The binder, a nanobody, covers a patch of bacterial NADH-quinone oxidoreductase formed mainly by a helix and a long neighboring loop, where hydrophobic side chains lie among charged ones.

Target sequence: MIDRIKKKFPEVKVKVHNQKRVYLTVSRETSIPLCRFLFEEIGLRLSTATGIDTRDCFEILYHFSHDETGVIYSVKAQIPRDEPWQESLGQFYPAFKWIEREIMELLGIEFKNHPDPRPLLTAEDWPRGRYPLRRDYES

Starting nanobody: QLQLVESGGGLVQAGGSLRLSCTASGSVLLMGWFRQGPGKEREFVAYIFVITGSTYYADSVKGRFTISRDNAKNTLYLQMNSLKSEDTAVYYCAAKSENNIEENVWGKGTRVTVSS

This is the structural model for those sequences.
């Protein structure tokens, strides 16, 4: 598995956390074809995704499960804070569509080419544009 | 059609606790609690994103209330601790489904009365 990933994506930084958790750090641009490779060619299942505001950048972690072995492969895309966008995987795969909308509303990351970018939080009722997962968040 | 059924409201002394429940009849993407006090407009209390599990709270309840969800039961909870008289309100469950993300579905509400 890891050897196939490294052959196709030589820039990937692999961290084996334990026998069940593997982290794959790549650039924003490489994260998209890597996620497509894991989801479409390898056939891993998207379990969830996590948005993180680090001190230096935003990170999106796409958590893919290999159900046969129970190993989780987490693709970590690094997103500049002053250019907070990512290409949408939801344009290709419905499984990514809703989680991308949640991350956008929690961190303010734009998902380019998203097939349905309408927010779940509407200004009329729900507090929109707060981005509560940002480090500089104030209530 | 998606339906929301709340329960758990009642009379409680200041400083006490209550847990509200809301069960959804179908698939939801966003759930939350709102409340309307006597003579006041309805105000936001808390939300949870269903997929990530991420939560957000109004400042007035932060640290005292906890929103959570049991995905297997399709049930939303609001644990309310350190209750104050200003928490007296009708509490409404609200949700958005993937079939109509432009409009909220509302429960009928459950009354919470906090006595001094």
């Amino acid at each position: 598995m890891i050897d196939r990933i490294k052959k196709k994506f030589p820039e990937v930084k692999v961290k084996v956390h334990n026998q069940k958790r593997v982290y794959l750090t790549v650039s924003r641009e490489t994260s998209i074809p890597l996620c497509r490779f894991l989801f479409e060619e390898i056939g891993l299942r998207l379990s969830t995704a996590t948005g993180i505001d680090t001190r230096d950048c935003f990170e999106i972690l796409y958590h893919f499960s290999h159900d046969e072995t129970g190993v989780i492969y987490s693709v970590k895309a690094q997103i500049p804070r002053d250019e907070p966008w990512q290409e949408s995987l939801g344009q290709f795969y419905p499984a990514f569509k809703w989680i991308e909308r949640e991350i956008m509303e929690l961190l303010g990351i734009e998902f380019k080419n998203h097939p349905d970018p309408r927010p779940l939080l509407t200004a009329e009722d729900w507090p929109r544009g707060r981005y509560p997962l940002r480090r500089d968040y104030e209530s | 059609q998606l339906q929301l059924v709340e329960s758990g409201g009642g009379l409680v002394q200041a400083g006490g606790s209550l847990r509200l429940s809301c069960t959804a009849s179908g698939s939801v993407l966003l759930m939350g609690w709102f409340r309307q006090g006597p003579g006041k407009e309805r105000e936001f209390v808390a939300y949870i994103f269903v997929i990530t599990g991420s939560t957000y709270y109004a400042d007035s309840v932060k640290g005292r209330f906890t929103i959570s969800r049991d995905n297997a039961k399709n049930t939303l909870y609001l644990q309310m601790n350190s209750l104050k008289s200003e928490d007296t309100a009708v509490y409404y469950c609200a949700a958005k489904s993937e079939n109509n993300i432009e409009e909220n579905v509302w429960g009928k509400g459950t009354r919470v009365t906090v006595s001094s």

Numbering runs sequentially along each chain and follows no antibody scheme. The target's helix presents W98, I99, E102 and L106, and its loop presents R118, L120, L121, D125, W126 and P127. Every structure and outcome here is computed, and none is measured in an assay. Each candidate is built on the running best and compared with it, beginning with the starting nanobody.

Is Y56V+I101E predicted to lose affinity for the target? Binder Y56 lies against target P127, R130, P132 and Y137, hydrogen-bonding to Y137, while binder I101 touches target R118 and L120. Yes, much of the predicted affinity is lost, and the starting design stays. No reliable bound arrangement emerges. Valine may be too small to replace the ring, and glutamate may sit poorly beside a leucine, but their effects cannot be separated.

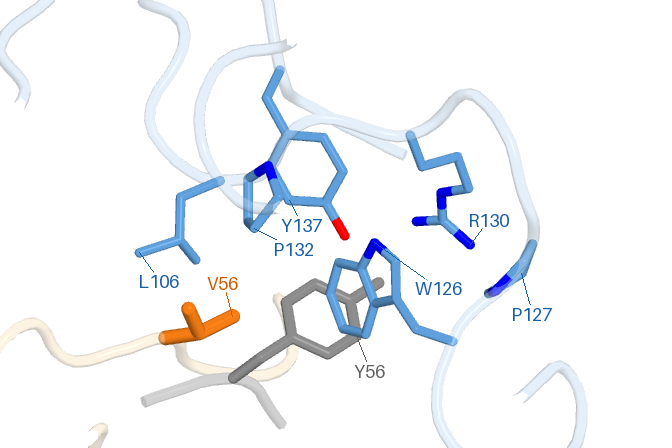
Y56V near target P127, R130, P132 and Y137, with the old side chain gray, the new one orange and target residues blue. Dashes in these pictures mark polar contacts in a single prediction; only those that persist from model to model count as bonds in the text.

Can G53R+S54G be regarded as beneficial for engagement of the target? Binder G53 has no lasting contact, and S54 rests on target L106. Yes, it is predicted to be beneficial, and both edits enter the running best. R53 only grazes target E102, as G54 does target L106, while binder K96 gains a hydrogen bond to target T122. Such light contacts explain little, so the benefit may come from how the binder's loop settles.

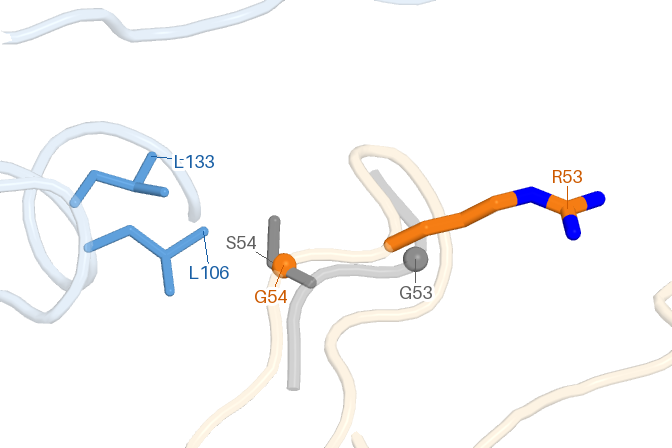
G53R+S54G near target L106 and L133.

How is binding affected by T52I+E98D? Binder T52 touches target E102 and makes backbone and side-chain hydrogen bonds to it, while binder E98 leans on target W98. Very negatively, in the prediction, so neither edit is kept. I52 retains the backbone bond and reaches target I103 and L106, but has no hydroxyl for the other bond. The shorter D98 hardly meets target W98. Hydrogen bonds from binder I51 to target T48 and binder K96 to target T122 also vanish, suggesting that added hydrophobic contact cannot repay the losses.

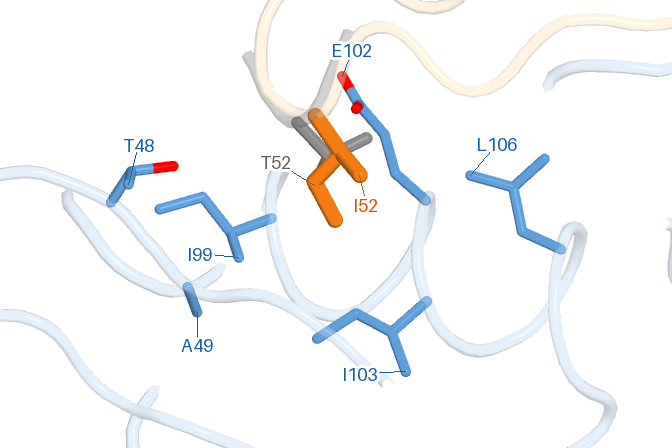
T52I among target I99, E102, I103 and L106.

Does I101V+N104F lose affinity? Binder I101 contacts target R118 and L120, and binder N104 hydrogen-bonds to target D125 and W126 while resting on the latter. Yes, predicted affinity falls sharply, and the pair is dropped. The candidate has no dependable placement on the target. Phenylalanine cannot make an amide's hydrogen bonds, which is a plausible cause, though valine may contribute.

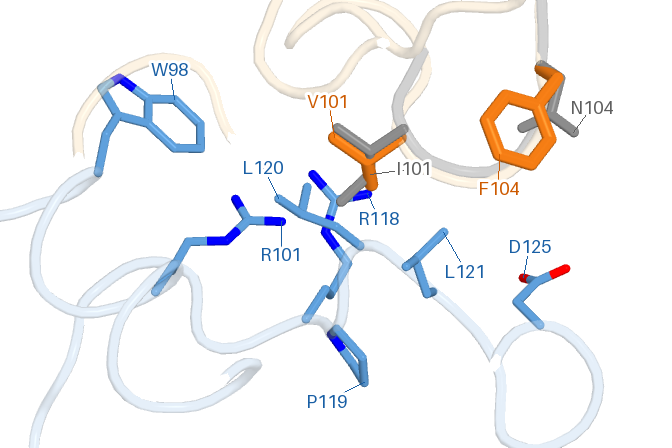
I101V+N104F near target R118, L120, L121 and D125.

Can I51F+T52S be counted as a benefit? Binder I51 sits against target W98, I99 and E102, with backbone hydrogen bonds to target T48 and E102, and binder T52 also bonds to that glutamate. No, it is detrimental to modelled binding and is set aside. F51 and S52 preserve those contacts, and S52 adds target I99. Elsewhere, binder I101 gains a backbone bond to target T122, while the binder's own E102 loses its salt bridge to target R118. That loss may matter, since the local contacts do not explain the decline.

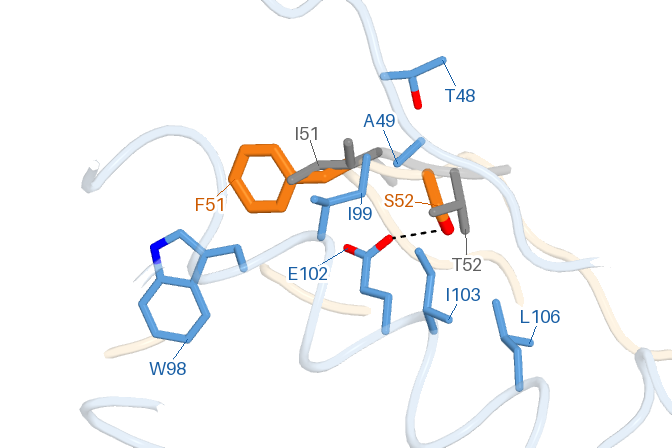
I51F+T52S beside target T48, W98, I99 and E102.

What does L29Y+Y56W do to binding? Binder L29 touches target W98 and L120. Binder Y56 covers target P127, R130, P132 and Y137, and in the running best its hydrogen bond goes to R130. Predicted binding suffers greatly, and the running best stands. No convincing complex is found. Both replacements are bulkier, so crowding at either site is possible.

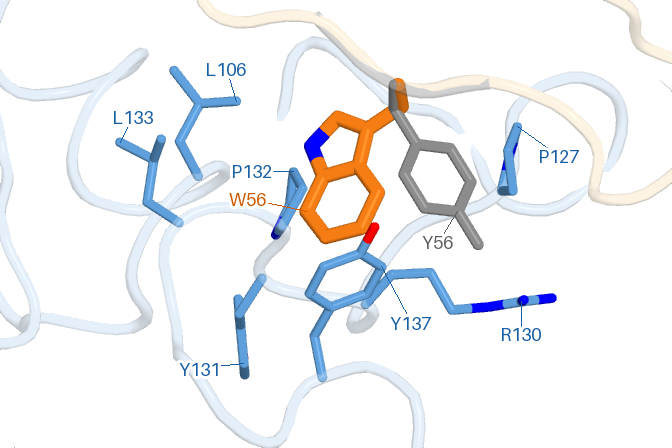
Y56W, overlaid on the earlier design's pose, near target P127, R130, P132 and Y137.

Does G54S+N104F cost affinity? Binder G54 skims target L106, and binder N104 hydrogen-bonds to target D125 and W126. Yes, computed affinity is lost, so the edits are not kept. S54 again rests on target L106, while F104 trades the hydrogen bonds for contact with target L121. Binder L30 and F34 lose target W126, which binder F49 and Y56 now touch. Target D125 parts from binder F34 and bonds through its backbone to binder Y47. The rearrangement suggests that asparagine helps hold this target loop in position.

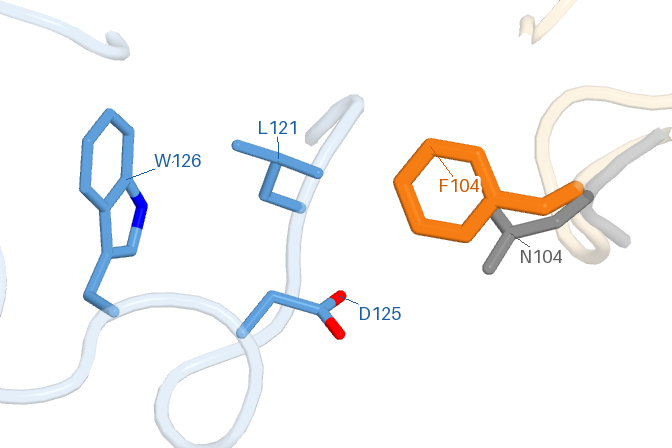
N104F beside target L121, D125 and W126.

Is T52N+E98Y beneficial for engaging the target? Binder T52 hydrogen-bonds to target E102, and binder E98 contacts target W98. No, it is predicted to be highly detrimental and is discarded. The binder's position is too uncertain for contacts to be read. Asparagine is polar but may miss the geometry of threonine's hydroxyl, and tyrosine brings bulk while removing a charge.

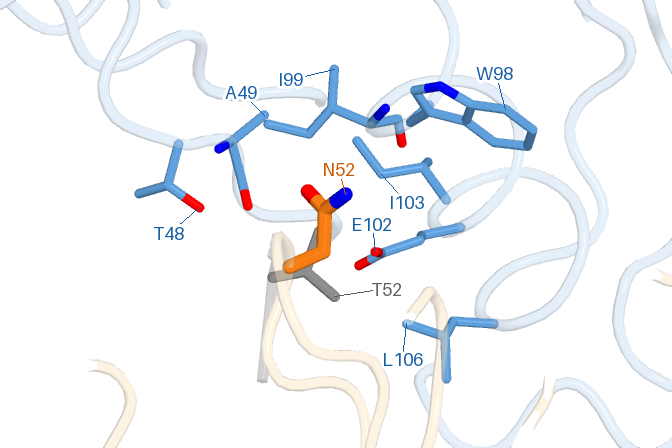
T52N, overlaid on the earlier design's pose, near target I99, E102 and I103.

How does binding respond to T52F+G54L? Binder T52 bonds to target E102, and binder G54 only brushes target L106. Predicted binding is far weaker, leaving the running best unchanged. No trustworthy pose results. Larger side chains may not fit this close to the helix, and the pair also sacrifices a hydroxyl and glycine's backbone freedom.

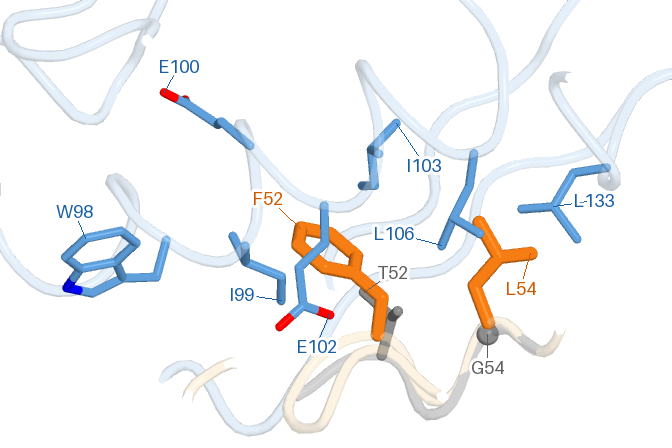
T52F+G54L, overlaid on the earlier design's pose, near target I99, E102, I103 and L106.

Does F49K+G54L give up affinity? Binder F49 spans target E102, E105 and L106 on the helix and L120 and L121 on the loop, while binder G54 lightly meets target L106. Yes, the expected loss is large, and both edits are dropped. The complex is left unresolved. Although lysine might pair with the glutamates, it probably serves the leucines poorly. G54L, shared with the previous candidate, could also be responsible.

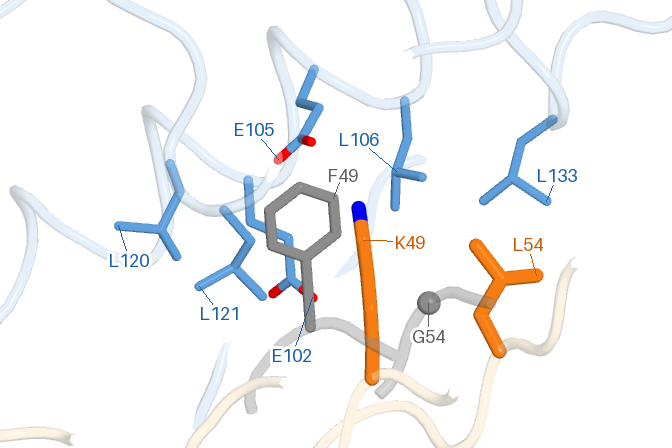
F49K+G54L near target E102, E105, L106, L120 and L121.

Can L30H+F49Y be regarded as helpful? Binder L30 nestles against target L120, L121 and W126, and binder F49 links those leucines to the helix. No, it is strongly detrimental in the prediction and is not carried forward. There is no credible bound structure to inspect. Each edit puts a polar group into a largely hydrophobic cluster, where burial without a hydrogen-bond partner may be costly.

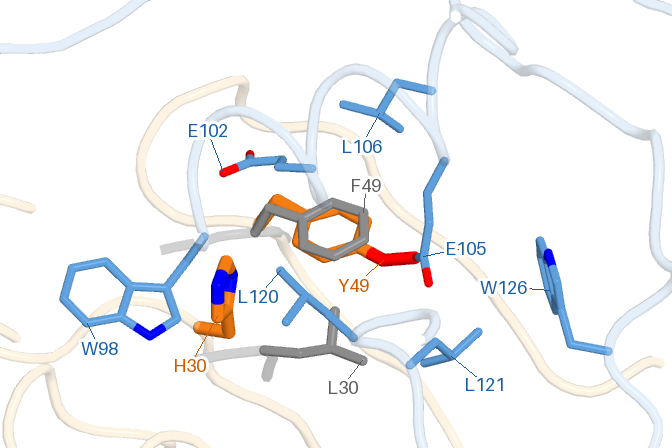
L30H+F49Y among target E102, L106, L120, L121 and W126.

How is binding affected by I51V+Y56H? Binder I51 contacts target W98, I99 and E102, while binder Y56 lies along target P127, R130, P132 and Y137, bonding to R130. Negatively, as modelled, so the running best holds. V51 keeps its backbone bonds but loses target W98, and H56 leaves target R130 and bonds to Y137. Binder R42 gains a salt bridge to target D125, but binder K96 loses its bond to target T122. The smaller side chains may simply cover too little surface.

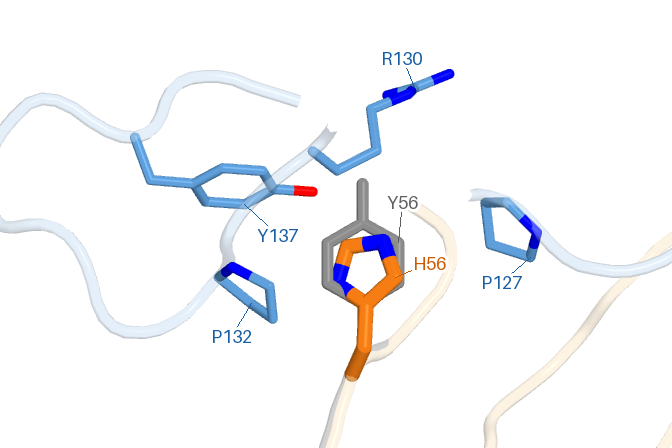
Y56H beside target P127, R130, P132 and Y137.

Does Y47V+E98D lose affinity for the target? Binder Y47 lies against target L121, W126 and P127, and binder E98 against target W98. Yes, predicted affinity drops steeply, and the pair is rejected. No clear binding mode appears. Valine probably cannot fill the ring's space. E98D has now appeared in two much poorer candidates, though never alone.

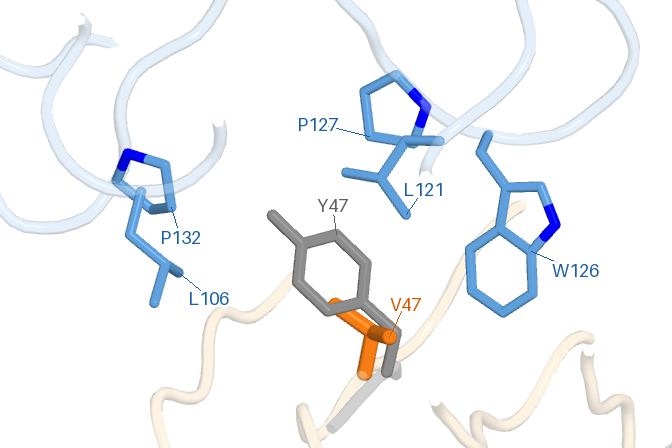
Y47V near target L121, W126 and P127.

Can I51H+I101V be considered beneficial? Binder I51 meets target W98, I99 and E102, and binder I101 meets target R118 and L120. No, it is essentially inconsequential for predicted binding, and the running best stays. H51 keeps the packing and backbone bonds and adds a hydrogen bond to target E102. V101 retains target L120 and exchanges R118 for W98. Both positions seem to allow some variation, although a gain at one could mask a loss at the other.

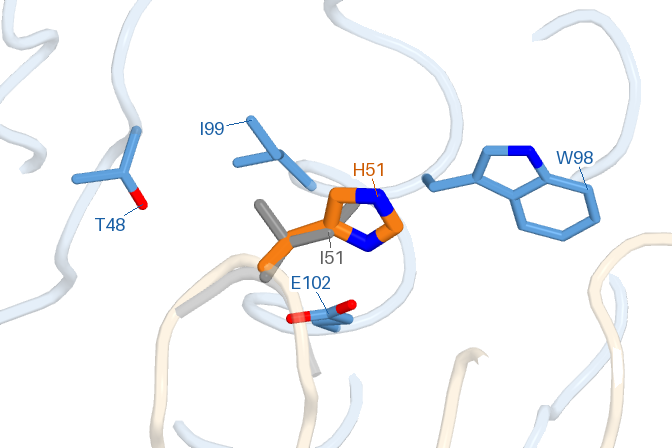
I51H beside target T48, W98, I99 and E102.

What happens to binding with A94F+N104K? Binder A94 and N104 both touch target W126, and N104 hydrogen-bonds to it and to target D125. It is predicted to weaken greatly, so neither edit stays. The binder cannot be placed with confidence. Phenylalanine may crowd the tryptophan, and lysine, despite the nearby aspartate, may not reproduce the short amide's bonds.

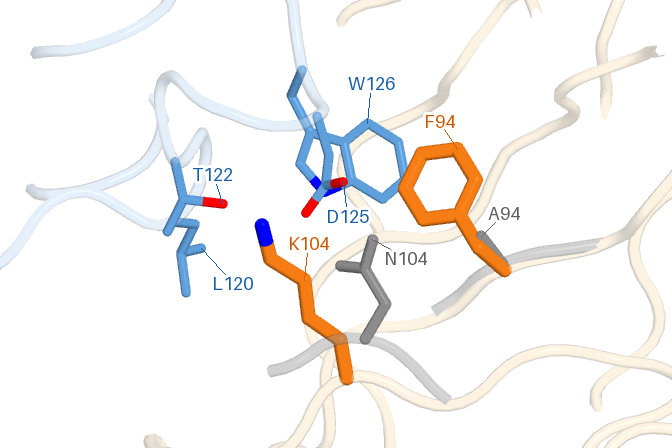
A94F+N104K, overlaid on the earlier design's pose, near target T122, D125 and W126.

Is affinity lost with L29M+Y47M? Binder L29 touches target W98 and L120, and binder Y47 touches target L121, W126 and P127. Yes, modelled affinity declines, and the edits are left behind. Neither methionine holds a consistent contact. Binder L30 also loses target L121, and binder I51 no longer rests against target W98 and E102. Such widespread losses suggest a shifted binder, and that shape matters here as well as hydrophobicity.

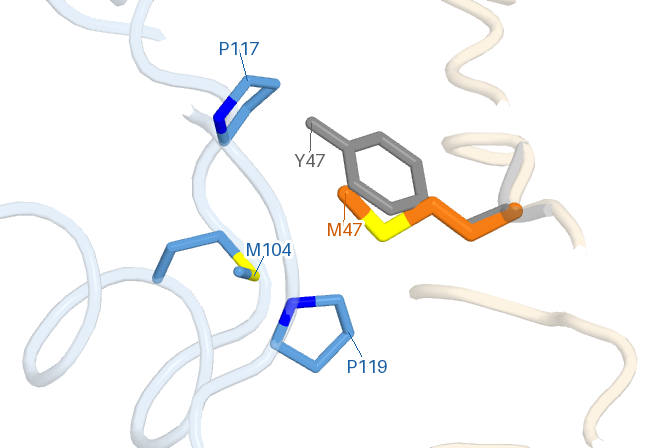
Y47M, with the old binder overlaid on the new pose, near target M104, P117 and P119.

Can I51F+S97T be regarded as beneficial for engagement? Binder I51 lies on target W98, I99 and E102, while binder S97 has no persistent contact. Yes, it benefits predicted binding, and both edits join the running best. F51 keeps the same partners and backbone bonds, and T97 still lacks a steady partner. Binder V50 gains a backbone bond to target E102, while binder Y56 loses target Y137. The ring may fit the helix well, or threonine may steady the binder's loop. Since I51F fares worse when paired with T52S, it cannot take the credit alone.

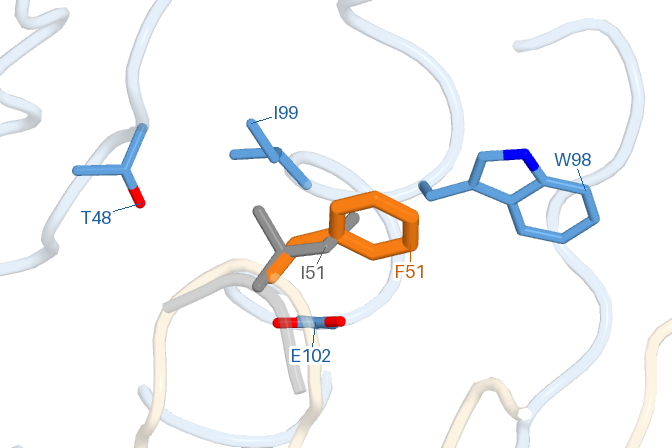
I51F beside target T48, W98, I99 and E102.

How is binding affected by V28T+N99D? Neither binder V28 nor N99 is in regular contact with the target. Positively, according to the prediction, and both edits are carried forward. The new residues make no lasting contact either. However, binder E98 gains a hydrogen bond to target W98 and a salt bridge to target R101, and binder K96 gains contact with target L120. The effect is probably indirect, perhaps through better positioning of the loop that carries them.

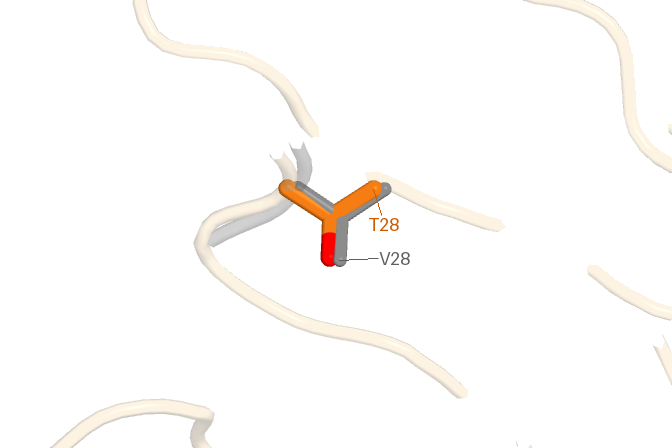
V28T, with no target residue close enough to be drawn.

The overall best design carries V28T+I51F+G53R+S54G+S97T+N99D. It ranks far above the start in predicted binding, and its interface is modelled with confidence.

Its sequence: QLQLVESGGGLVQAGGSLRLSCTASGSTLLMGWFRQGPGKEREFVAYIFVFTRGTYYADSVKGRFTISRDNAKNTLYLQMNSLKSEDTAVYYCAAKTEDNIEENVWGKGTRVTVSS

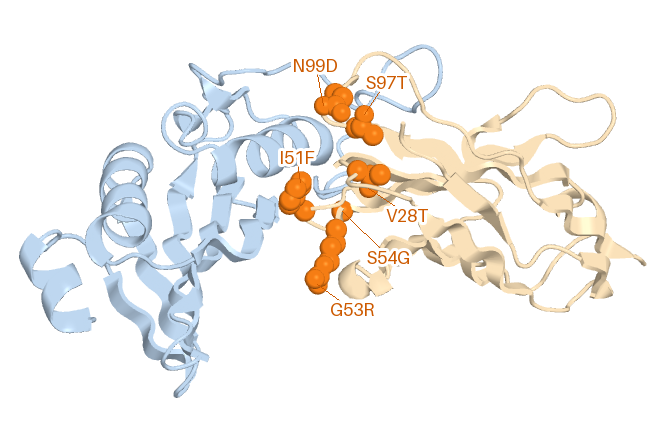
The whole final complex, with the target pale blue, the binder pale orange and side chains that differ from the start as orange spheres.

For this target, the predictions favor a closely fitted hydrophobic center with well-placed polar groups around it. Because the edits come in pairs, preferences at single positions remain inferences. Binder L29, L30, Y47 and F49 cover the surface formed by target W98, L106, L120, L121 and W126, with leucines favored at the first two positions and those particular aromatic rings at the others. Binder F34, F44, K96 and the small A94 complete the surroundings of target W126, and the amide of binder N104 bonds to target D125 and W126. Tyrosine at binder position 56 suits target P127, R130 and P132.

Along the helix, the predictions favor backbone hydrogen bonds from binder positions 50 to 52 to target E102, a sizeable side chain at 51 and threonine at 52. Glutamates at binder positions 98 and 102 complement the target's positive charges, the first pairing with K97 and R101 and the second with R118.

The changes to avoid are those seen in candidates with weaker predicted binding: added polarity at binder 30 or 49, loss of the ring at 47 or 56, extra bulk at 52, 54 or 94, and replacement of E98 or N104. Every improving pair leaves the central leucines and existing aromatic residues in place and includes a position with little or no target contact, which suggests that the room for improvement lies in the loops supporting the interface.